# Substitutions in a minibinder against an EthD domain-containing protein

The target was an EthD domain-containing protein from Pseudomonadota, possibly a single domain of a larger chain. The binding site lay mainly on its helices and strands and offered both nonpolar and charged side chains.

Target sequence: MIKRISLLYKKDGMSVEEFRAHWRNVHAPIASRMPELRSYVQQDVVTELGLLGAGMAVDELPDGIAELTYDDEATSKASLASPEGKAAVADLKNFCRTLRTYVVTVRPIL

Starting sequence of the 75-residue binder: SEFDNLSDEQKMKVAAAVSVYVDSGGDAQAESYLRDTLAEIGLDDEEEAIEWYESLSPEEQEAFYDAFIDKFGGV

Predicted complex (target, then binder):
């Protein structure tokens, strides 16, 4: 099991409320149609907490965090290459100026 | 074309944007995505980008999109 974790950065001039509305009401229905997607979670960023450590450069904070769950990396690539995946990619620039994505493996503790 | 001289990263982004545009049948939102992608690298000729992409073999087109997903893929 792998996840794609995307940090989403809203368009300049878009309010947080407009960003969240598009993400929930427009993007989610498009992205939810991607094949082989086991789980799709949208996470609104509520509060930034400070750095515990020191001496670290801090990137701009995301406005949202998306979590997509797949069986494996090959399945996730095929999902994003589908017509549905391409439709989701196309919609990103309607509400995001950019995003950053991490591919992660999961170790459940509880 | 001038697109042949782009970096691999630039080619991946342009190929993805053109692929999305072509697969949509020329949808206005997909065209906006293509236009924005070209502007990020200082280009504005959408028709030339499409011609460059369509001059690639199907295998090359797939390889560019797969590489794009590997480097930048998120939704």
């Amino acid at each position: 099991m792998i996840k794609r974790i995307s940090l989403l950065y809203k368009k300049d001039g878009m309010s947080v409320e407009e960003f969240r509305a598009h993400w929930r009401n427009v993007h989610a229905p498009i992205a939810s149609r991607m094949p082989e997607l086991r789980s799709y979670v949208q996470q609104d960023v509520v509060t930034e907490l400070g750095l515990l450590g020191a001496g670290m450069a801090v990137d701009e904070l995301p406005d949202g965090i998306a979590e997509l769950t797949y069986d494996d990396e090959a399945t996730s690539k095929a999902s994003l290459a589908s017509p549905e995946g391409k439709a989701a990619v196309a919609d990103l620039k309607n509400f995001c100026r950019t995003l950053r994505t991490y591919v992660v493996t999961v170790r459940p503790i509880l | 074309s001038e697109f042949d001289n782009l970096s691999d990263e630039q080619k991946m982004k342009v190929a993805a944007a053109v692929s999305v545009y072509v697969d949509s049948g020329g949808d206005a939102q997909a065209e906006s995505y293509l236009r924005d992608t070209l502007a990020e690298i200082g280009l504005d000729d959408e028709e030339e980008a499409i011609e460059w992409y369509e001059s690639l073999s199907p295998e090359e087109q797939e390889a560019f999109y797969d590489a794009f997903i590997d480097k930048f893929g998120g939704v």

All structures and outcomes below were predicted from modelled interfaces, and none was measured. Each design was made from, and compared with, the best one so far, called the parent sequence. Residues belong to the binder unless identified as the target's.

1. Substituting Q to T at position 29 and S to N at position 32 left predicted affinity about the same. Both lay in helix 2. Q29 had only grazed target D91 and N94, whereas T29 rested against target A90, and neither residue at position 32 held a lasting contact. The pair was not kept.

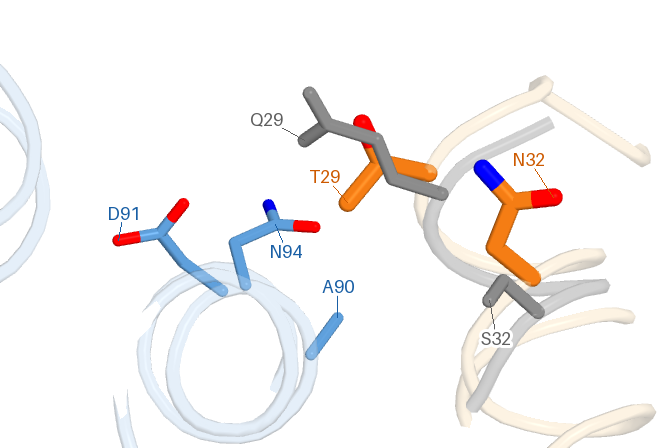
Q to T at position 29 and S to N at position 32, with old side chains gray, new ones orange, and target A90, D91 and N94 blue. The close-ups each come from a single predicted structure, whose polar contacts are dashed; some don't hold up in repeat predictions, and the text doesn't count them.

2. With D to S at position 44, predicted affinity was essentially unchanged. Neither side chain at this loop position engaged the target, which probably explains why the charge was dispensable. The parent sequence stayed as it was.

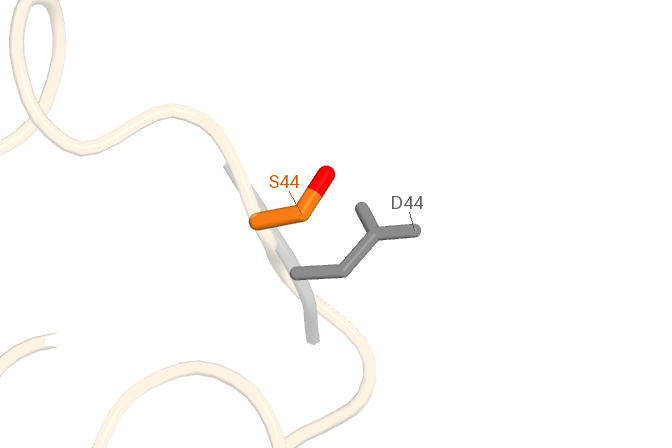
D to S at position 44, with no target residue close enough to draw.

3. Y to W at position 65, in helix 4, made no appreciable difference to predicted affinity. Tyrosine had hydrogen-bonded to the backbone of target L80 and lain against target A81 and K86. Tryptophan preserved these interactions and added packing with target L80 and V89. Elsewhere, V75 reached target L68 while I69 lost target K77. The larger ring brought no net benefit and was not retained.

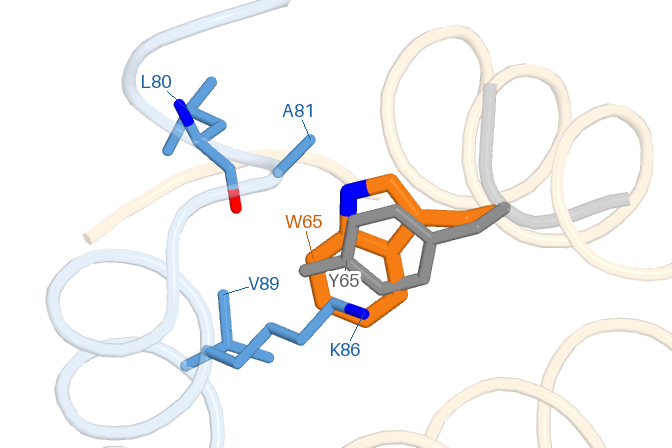
Y to W at position 65, beside target L80, A81, K86 and V89.

4. Combining Q to R at position 29 with I to W at position 69 decreased predicted affinity sharply. In the parent sequence, I69 of helix 4 lay against target K77 and L80, but this design could not be placed reliably on the target. Tryptophan may have been too bulky there, although its effect could not be separated from that of arginine. Both were discarded.

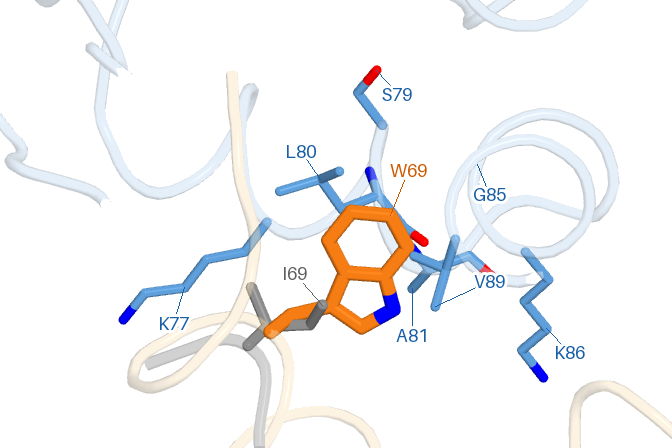
I to W at position 69, overlaid on the parent's pose, with target K77, S79, L80, A81, G85, K86 and V89.

5. After Y to D at position 65, predicted affinity held about level. Aspartate gave up the tyrosine's hydrogen bond and packing, and only brushed target K86. V20, D23 and Y33 lost packing with target A90, K86 and V89, respectively, while V75 gained target L68. The substitution was not kept, but it suggested that the tyrosine mattered less than its contacts implied.

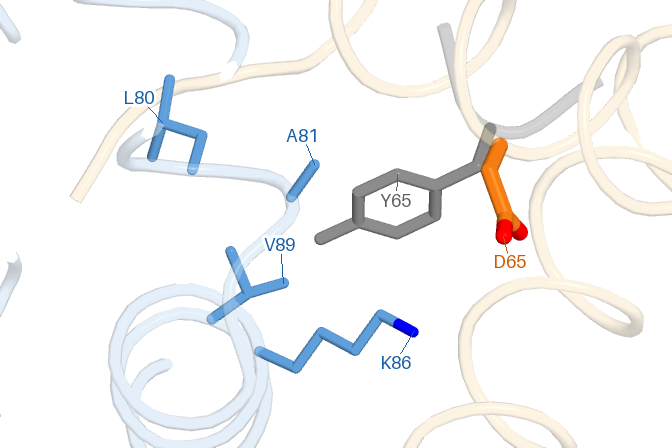
Y to D at position 65, with target L80, A81, K86 and V89.

6. I to A at position 69 decreased predicted affinity and was rejected. No reliable model of the complex emerged. A plausible reading is that alanine's methyl group was too small to cover the nonpolar surface of target K77 and L80 as isoleucine had.

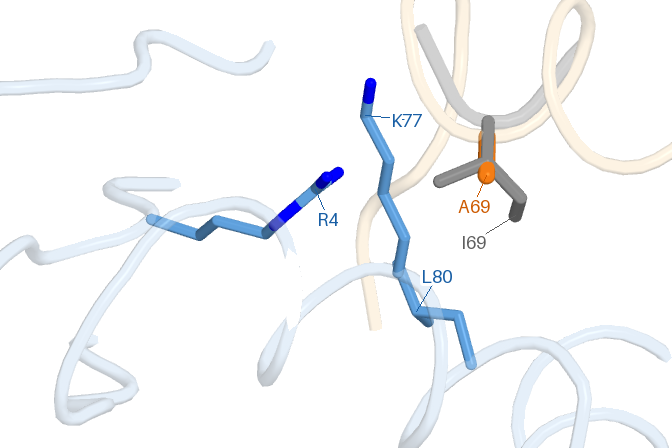
I to A at position 69, near target R4, K77 and L80.

7. When V to A at position 20 was paired with Q to T at position 29, predicted affinity increased. In helix 1, V20 had pressed against target K86 and A90, while A20 only skimmed that lysine. T29 again settled on target A90, and V75 gained target L68. The smaller alanine may have left room for threonine beside target A90, but neither substitution was tested alone. This design became the parent sequence.

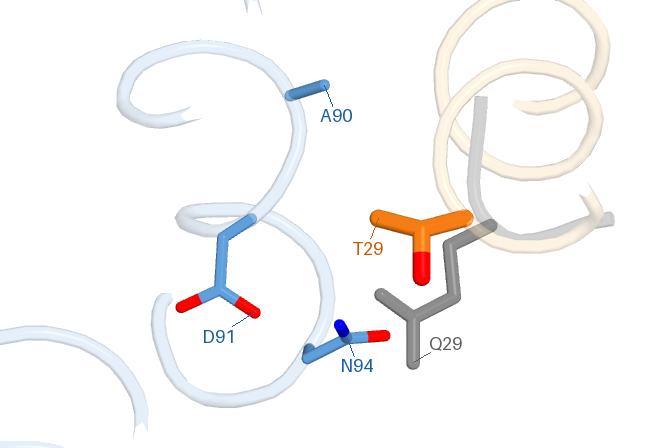
Q to T at position 29, with target A90, D91 and N94.

8. E to A at position 48 left predicted affinity roughly where it was. This helix 3 position had no persistent contact with the target before or after, and the substitution was not carried forward.

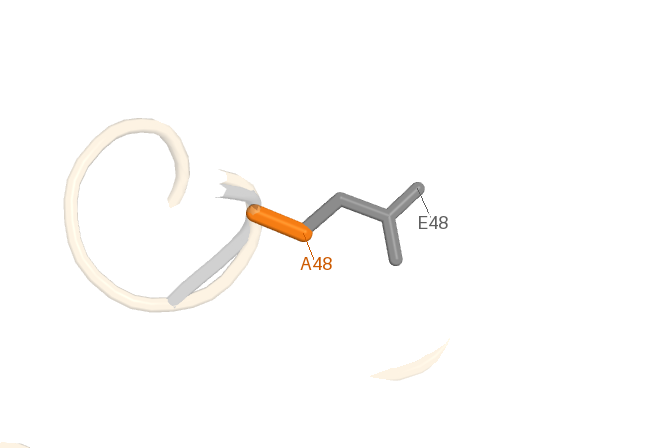
E to A at position 48, with no target residue within drawing distance.

9. Y to Q at position 33 caused a large decrease in predicted affinity. The tyrosine had extended from helix 2 across target V89, A90 and K93, and without it the binding geometry became uncertain. A flexible, polar glutamine probably could not replace a broad ring lying on nonpolar side chains and the hydrocarbon stem of a lysine. Y33 stayed.

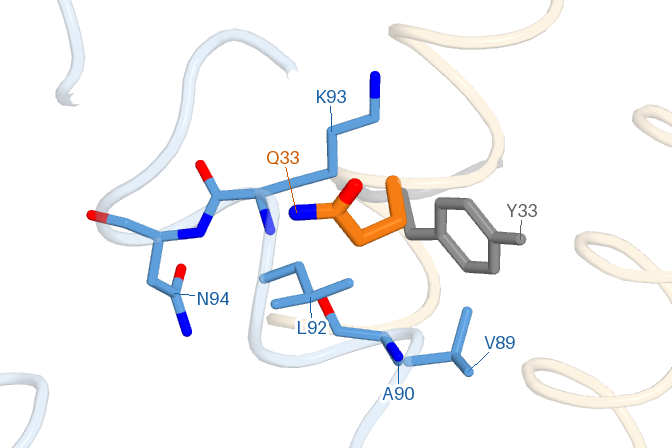
Y to Q at position 33, overlaid on the parent's pose, with target V89, A90, L92, K93 and N94.

10. The design with F to L at position 3 had about the same predicted affinity as the parent sequence. Neither residue, in the loop near the amino terminus, formed a stable contact with the target. The design was set aside.

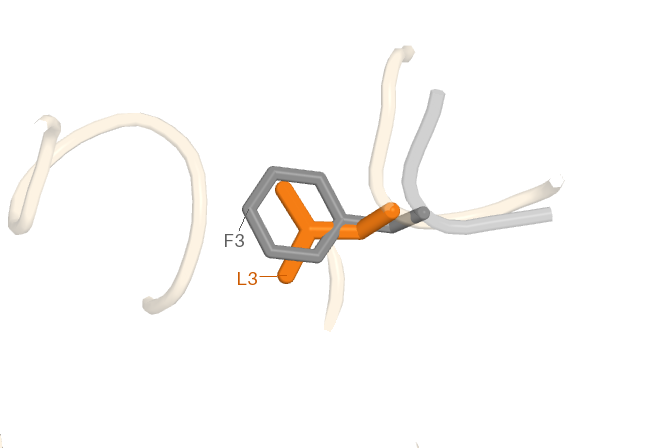
F to L at position 3, with no target residue near enough to show.

11. S to N at position 32, now made alone, increased predicted affinity. Serine had no lasting contact, but the longer asparagine lightly touched target K93 and N94, and nearby D36 packed against target K93, as it had in the starting design. The amide may have helped seat helix 2 along this polar patch. The same substitution had accompanied T29 without benefit in design 1, where position 20 was still valine, so context appeared to matter. N32 joined the parent sequence.

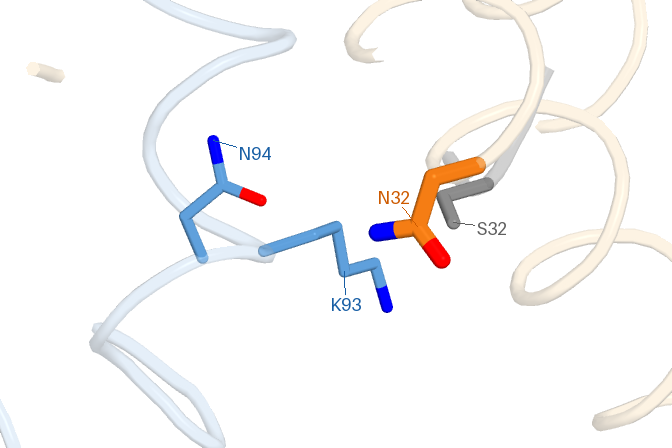
S to N at position 32, beside target K93 and N94.

12. With T to A at position 29, predicted affinity decreased greatly. Threonine had fitted against target A90 and D91, whereas alanine made only glancing contact with target A90 and N94. D36 also lost its packing on target K93. Threonine's short, branched side chain seemed to fill a space that alanine could not, and it was retained.

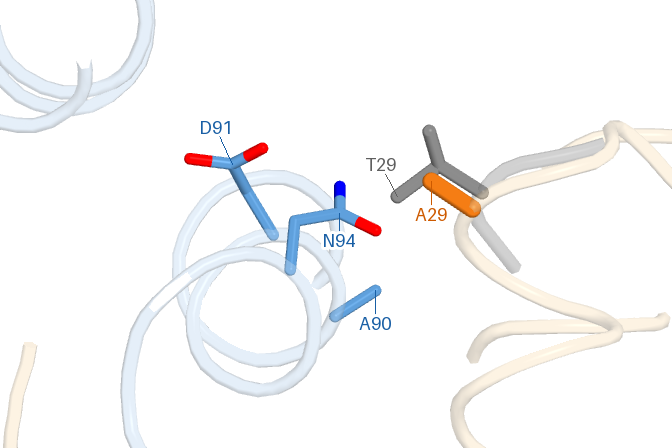
T to A at position 29, with target A90, D91 and N94.

13. V to I at position 75, the carboxyl terminus, brought a steep decrease in predicted affinity. Valine had nestled among target M34, L68, L80, A88 and V89, with a backbone hydrogen bond to target H27. Isoleucine kept those neighbors but merely packed against the histidine, and D36 lost its packing on target K93. One extra carbon may have displaced the terminus enough to break the hydrogen bond. Valine remained.

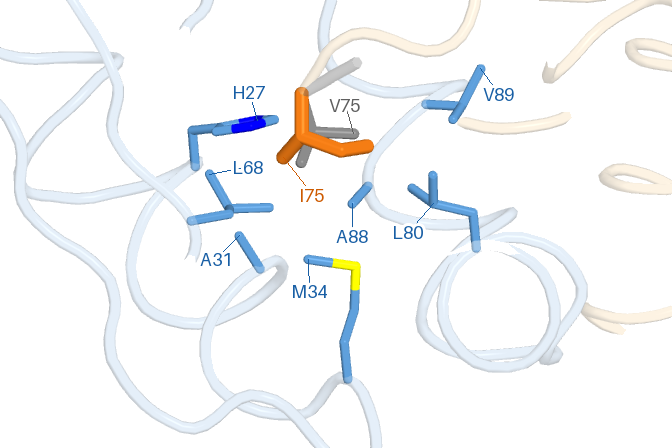
V to I at position 75, among target H27, A31, M34, L68, L80, A88 and V89.

14. E to K at position 40, in helix 2, decreased predicted affinity. Glutamate had formed a salt bridge with target K93, and lysine instead put two positive charges close together. Exchanging attraction for repulsion was the likely cause, and the design was dropped.

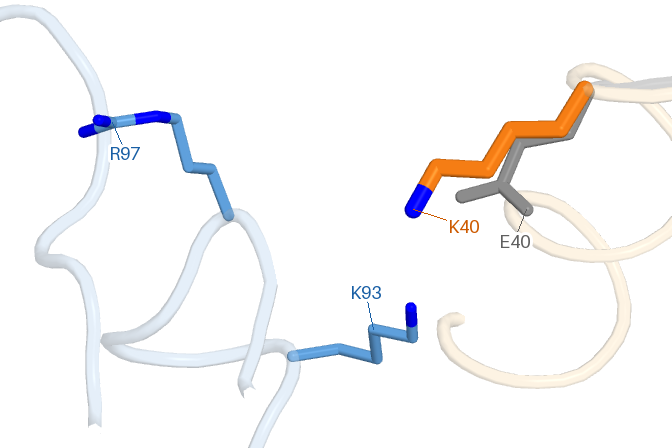
E to K at position 40, near target K93 and R97.

15. Together, Y to N at position 65 and I to L at position 69 had little effect on predicted affinity. N65 lost the tyrosine's contacts, while L69 reproduced isoleucine's backbone hydrogen bond to target R4 and its packing with target K77, L80 and A81. D66 gained a salt bridge to target K77, and V75 lost its hydrogen bond to target H27. Leucine appeared to be an adequate stand-in of similar size, at least in this pair, but the parent sequence was unchanged.

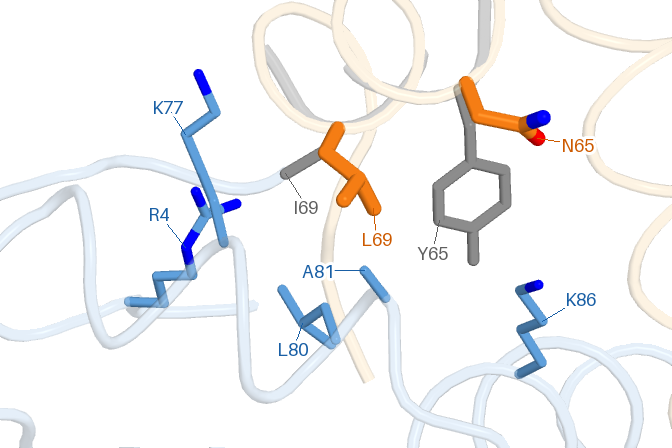
Y to N at position 65 and I to L at position 69, with target R4, K77, L80, A81 and K86.

16. Following F to H at position 68, predicted affinity decreased sharply. The phenylalanine, in helix 4, had leaned on target V89, and the histidine design yielded no trustworthy arrangement of the complex. A smaller, more polar ring may have suited that nonpolar contact poorly or disturbed the binder's own packing. F68 was kept.

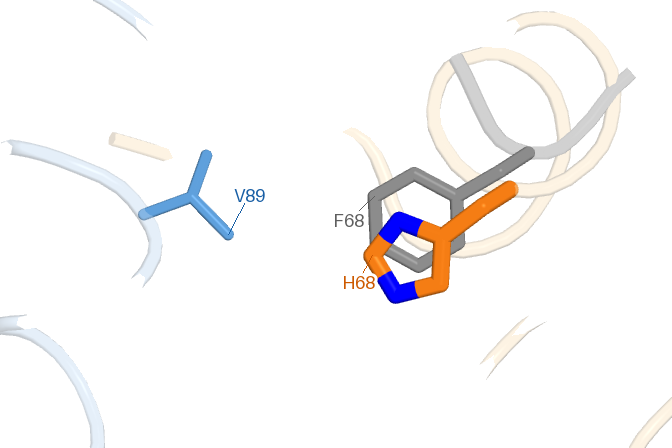
F to H at position 68, beside target V89.

17. D to N at position 23, in helix 1, led to a decrease in predicted affinity. Asparagine still lay against target K86, and it added packing with target P83 and a hydrogen bond to that residue's backbone, but the salt bridge to the lysine was gone. D36 also lost its packing on target K93, while D70 was no longer close to the like-charged target E73. The lost charge pair probably outweighed the gains, and aspartate stayed.

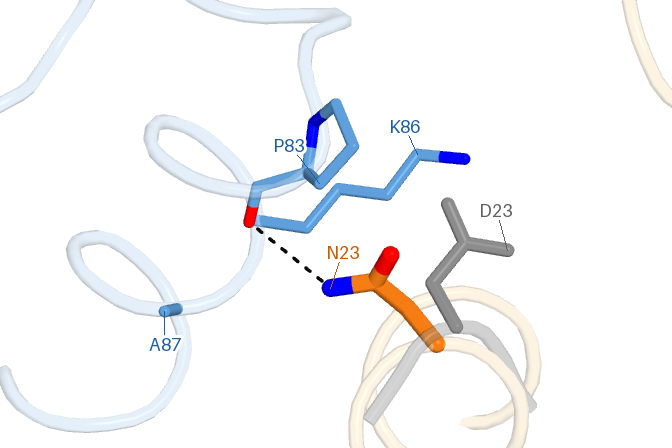
D to N at position 23, with target P83, K86 and A87.

18. G in place of threonine, the substitution T to G at position 29, decreased predicted affinity by a wide margin. Like alanine, glycine scarcely reached target A90 and N94. D23 and D36 lost packing with target K86 and K93, respectively, and D70 again parted from target E73. The design, which was rejected, supported a need for threonine's bulk, and glycine may also have loosened the helix.

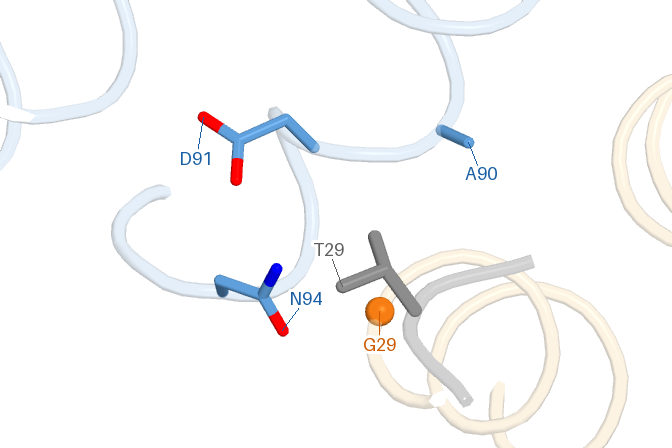
T to G at position 29, with target A90, D91 and N94.

19. Y to L at position 65 increased predicted affinity. Leucine held no steady contact with the target, giving up the hydrogen bond to target L80 and the packing with target A81 and K86, so the contacts did not explain the gain. Removing the ring seemed insufficient, since the aspartate and asparagine designs had not improved. Leucine may instead have favored helix 4 or the binder's internal packing. It was carried forward.

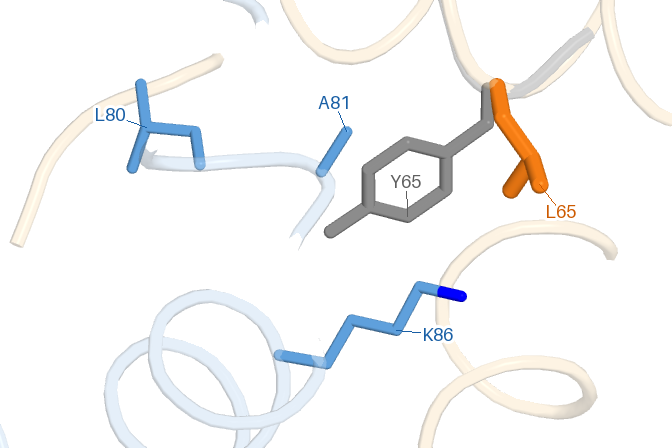
Y to L at position 65, with target L80, A81 and K86.

Design 19 was the best overall, with a confidently modelled interface and a large increase in predicted affinity over the start. It carried V to A at position 20, Q to T at position 29, S to N at position 32 and Y to L at position 65.

Final sequence: SEFDNLSDEQKMKVAAAVSAYVDSGGDATAENYLRDTLAEIGLDDEEEAIEWYESLSPEEQEAFLDAFIDKFGGV

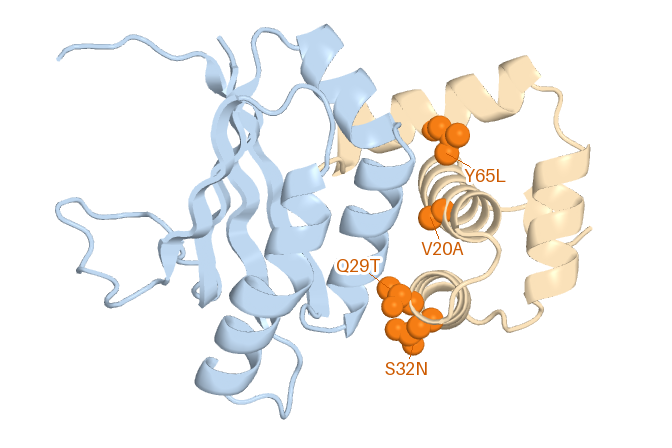
The final complex, with the target pale blue, the binder pale orange, and side chains that differ from the start as orange spheres.

Against this target, the predictions favored closely fitted nonpolar contacts: tyrosine at position 33 across target V89, A90 and K93, phenylalanine at 68 against target V89, and isoleucine or perhaps leucine at 69 on target K77, L80 and A81. At 75 they favored valine, which fitted the nonpolar cluster while its backbone bonded to target H27. Around these contacts, they preferred acidic residues at 23 and 40 to pair with target K86 and K93, and threonine at 29 against target A90 and D91, accompanied by alanine at 20 and asparagine at 32. Position 65 needed no target contact and did best with leucine, while the substitutions at 3, 44 and 48 made little difference. The predictions argued against shrinking positions 29 or 69, placing more polar residues at 33 or 68, enlarging 75, and neutralizing D23 or reversing the charge of E40.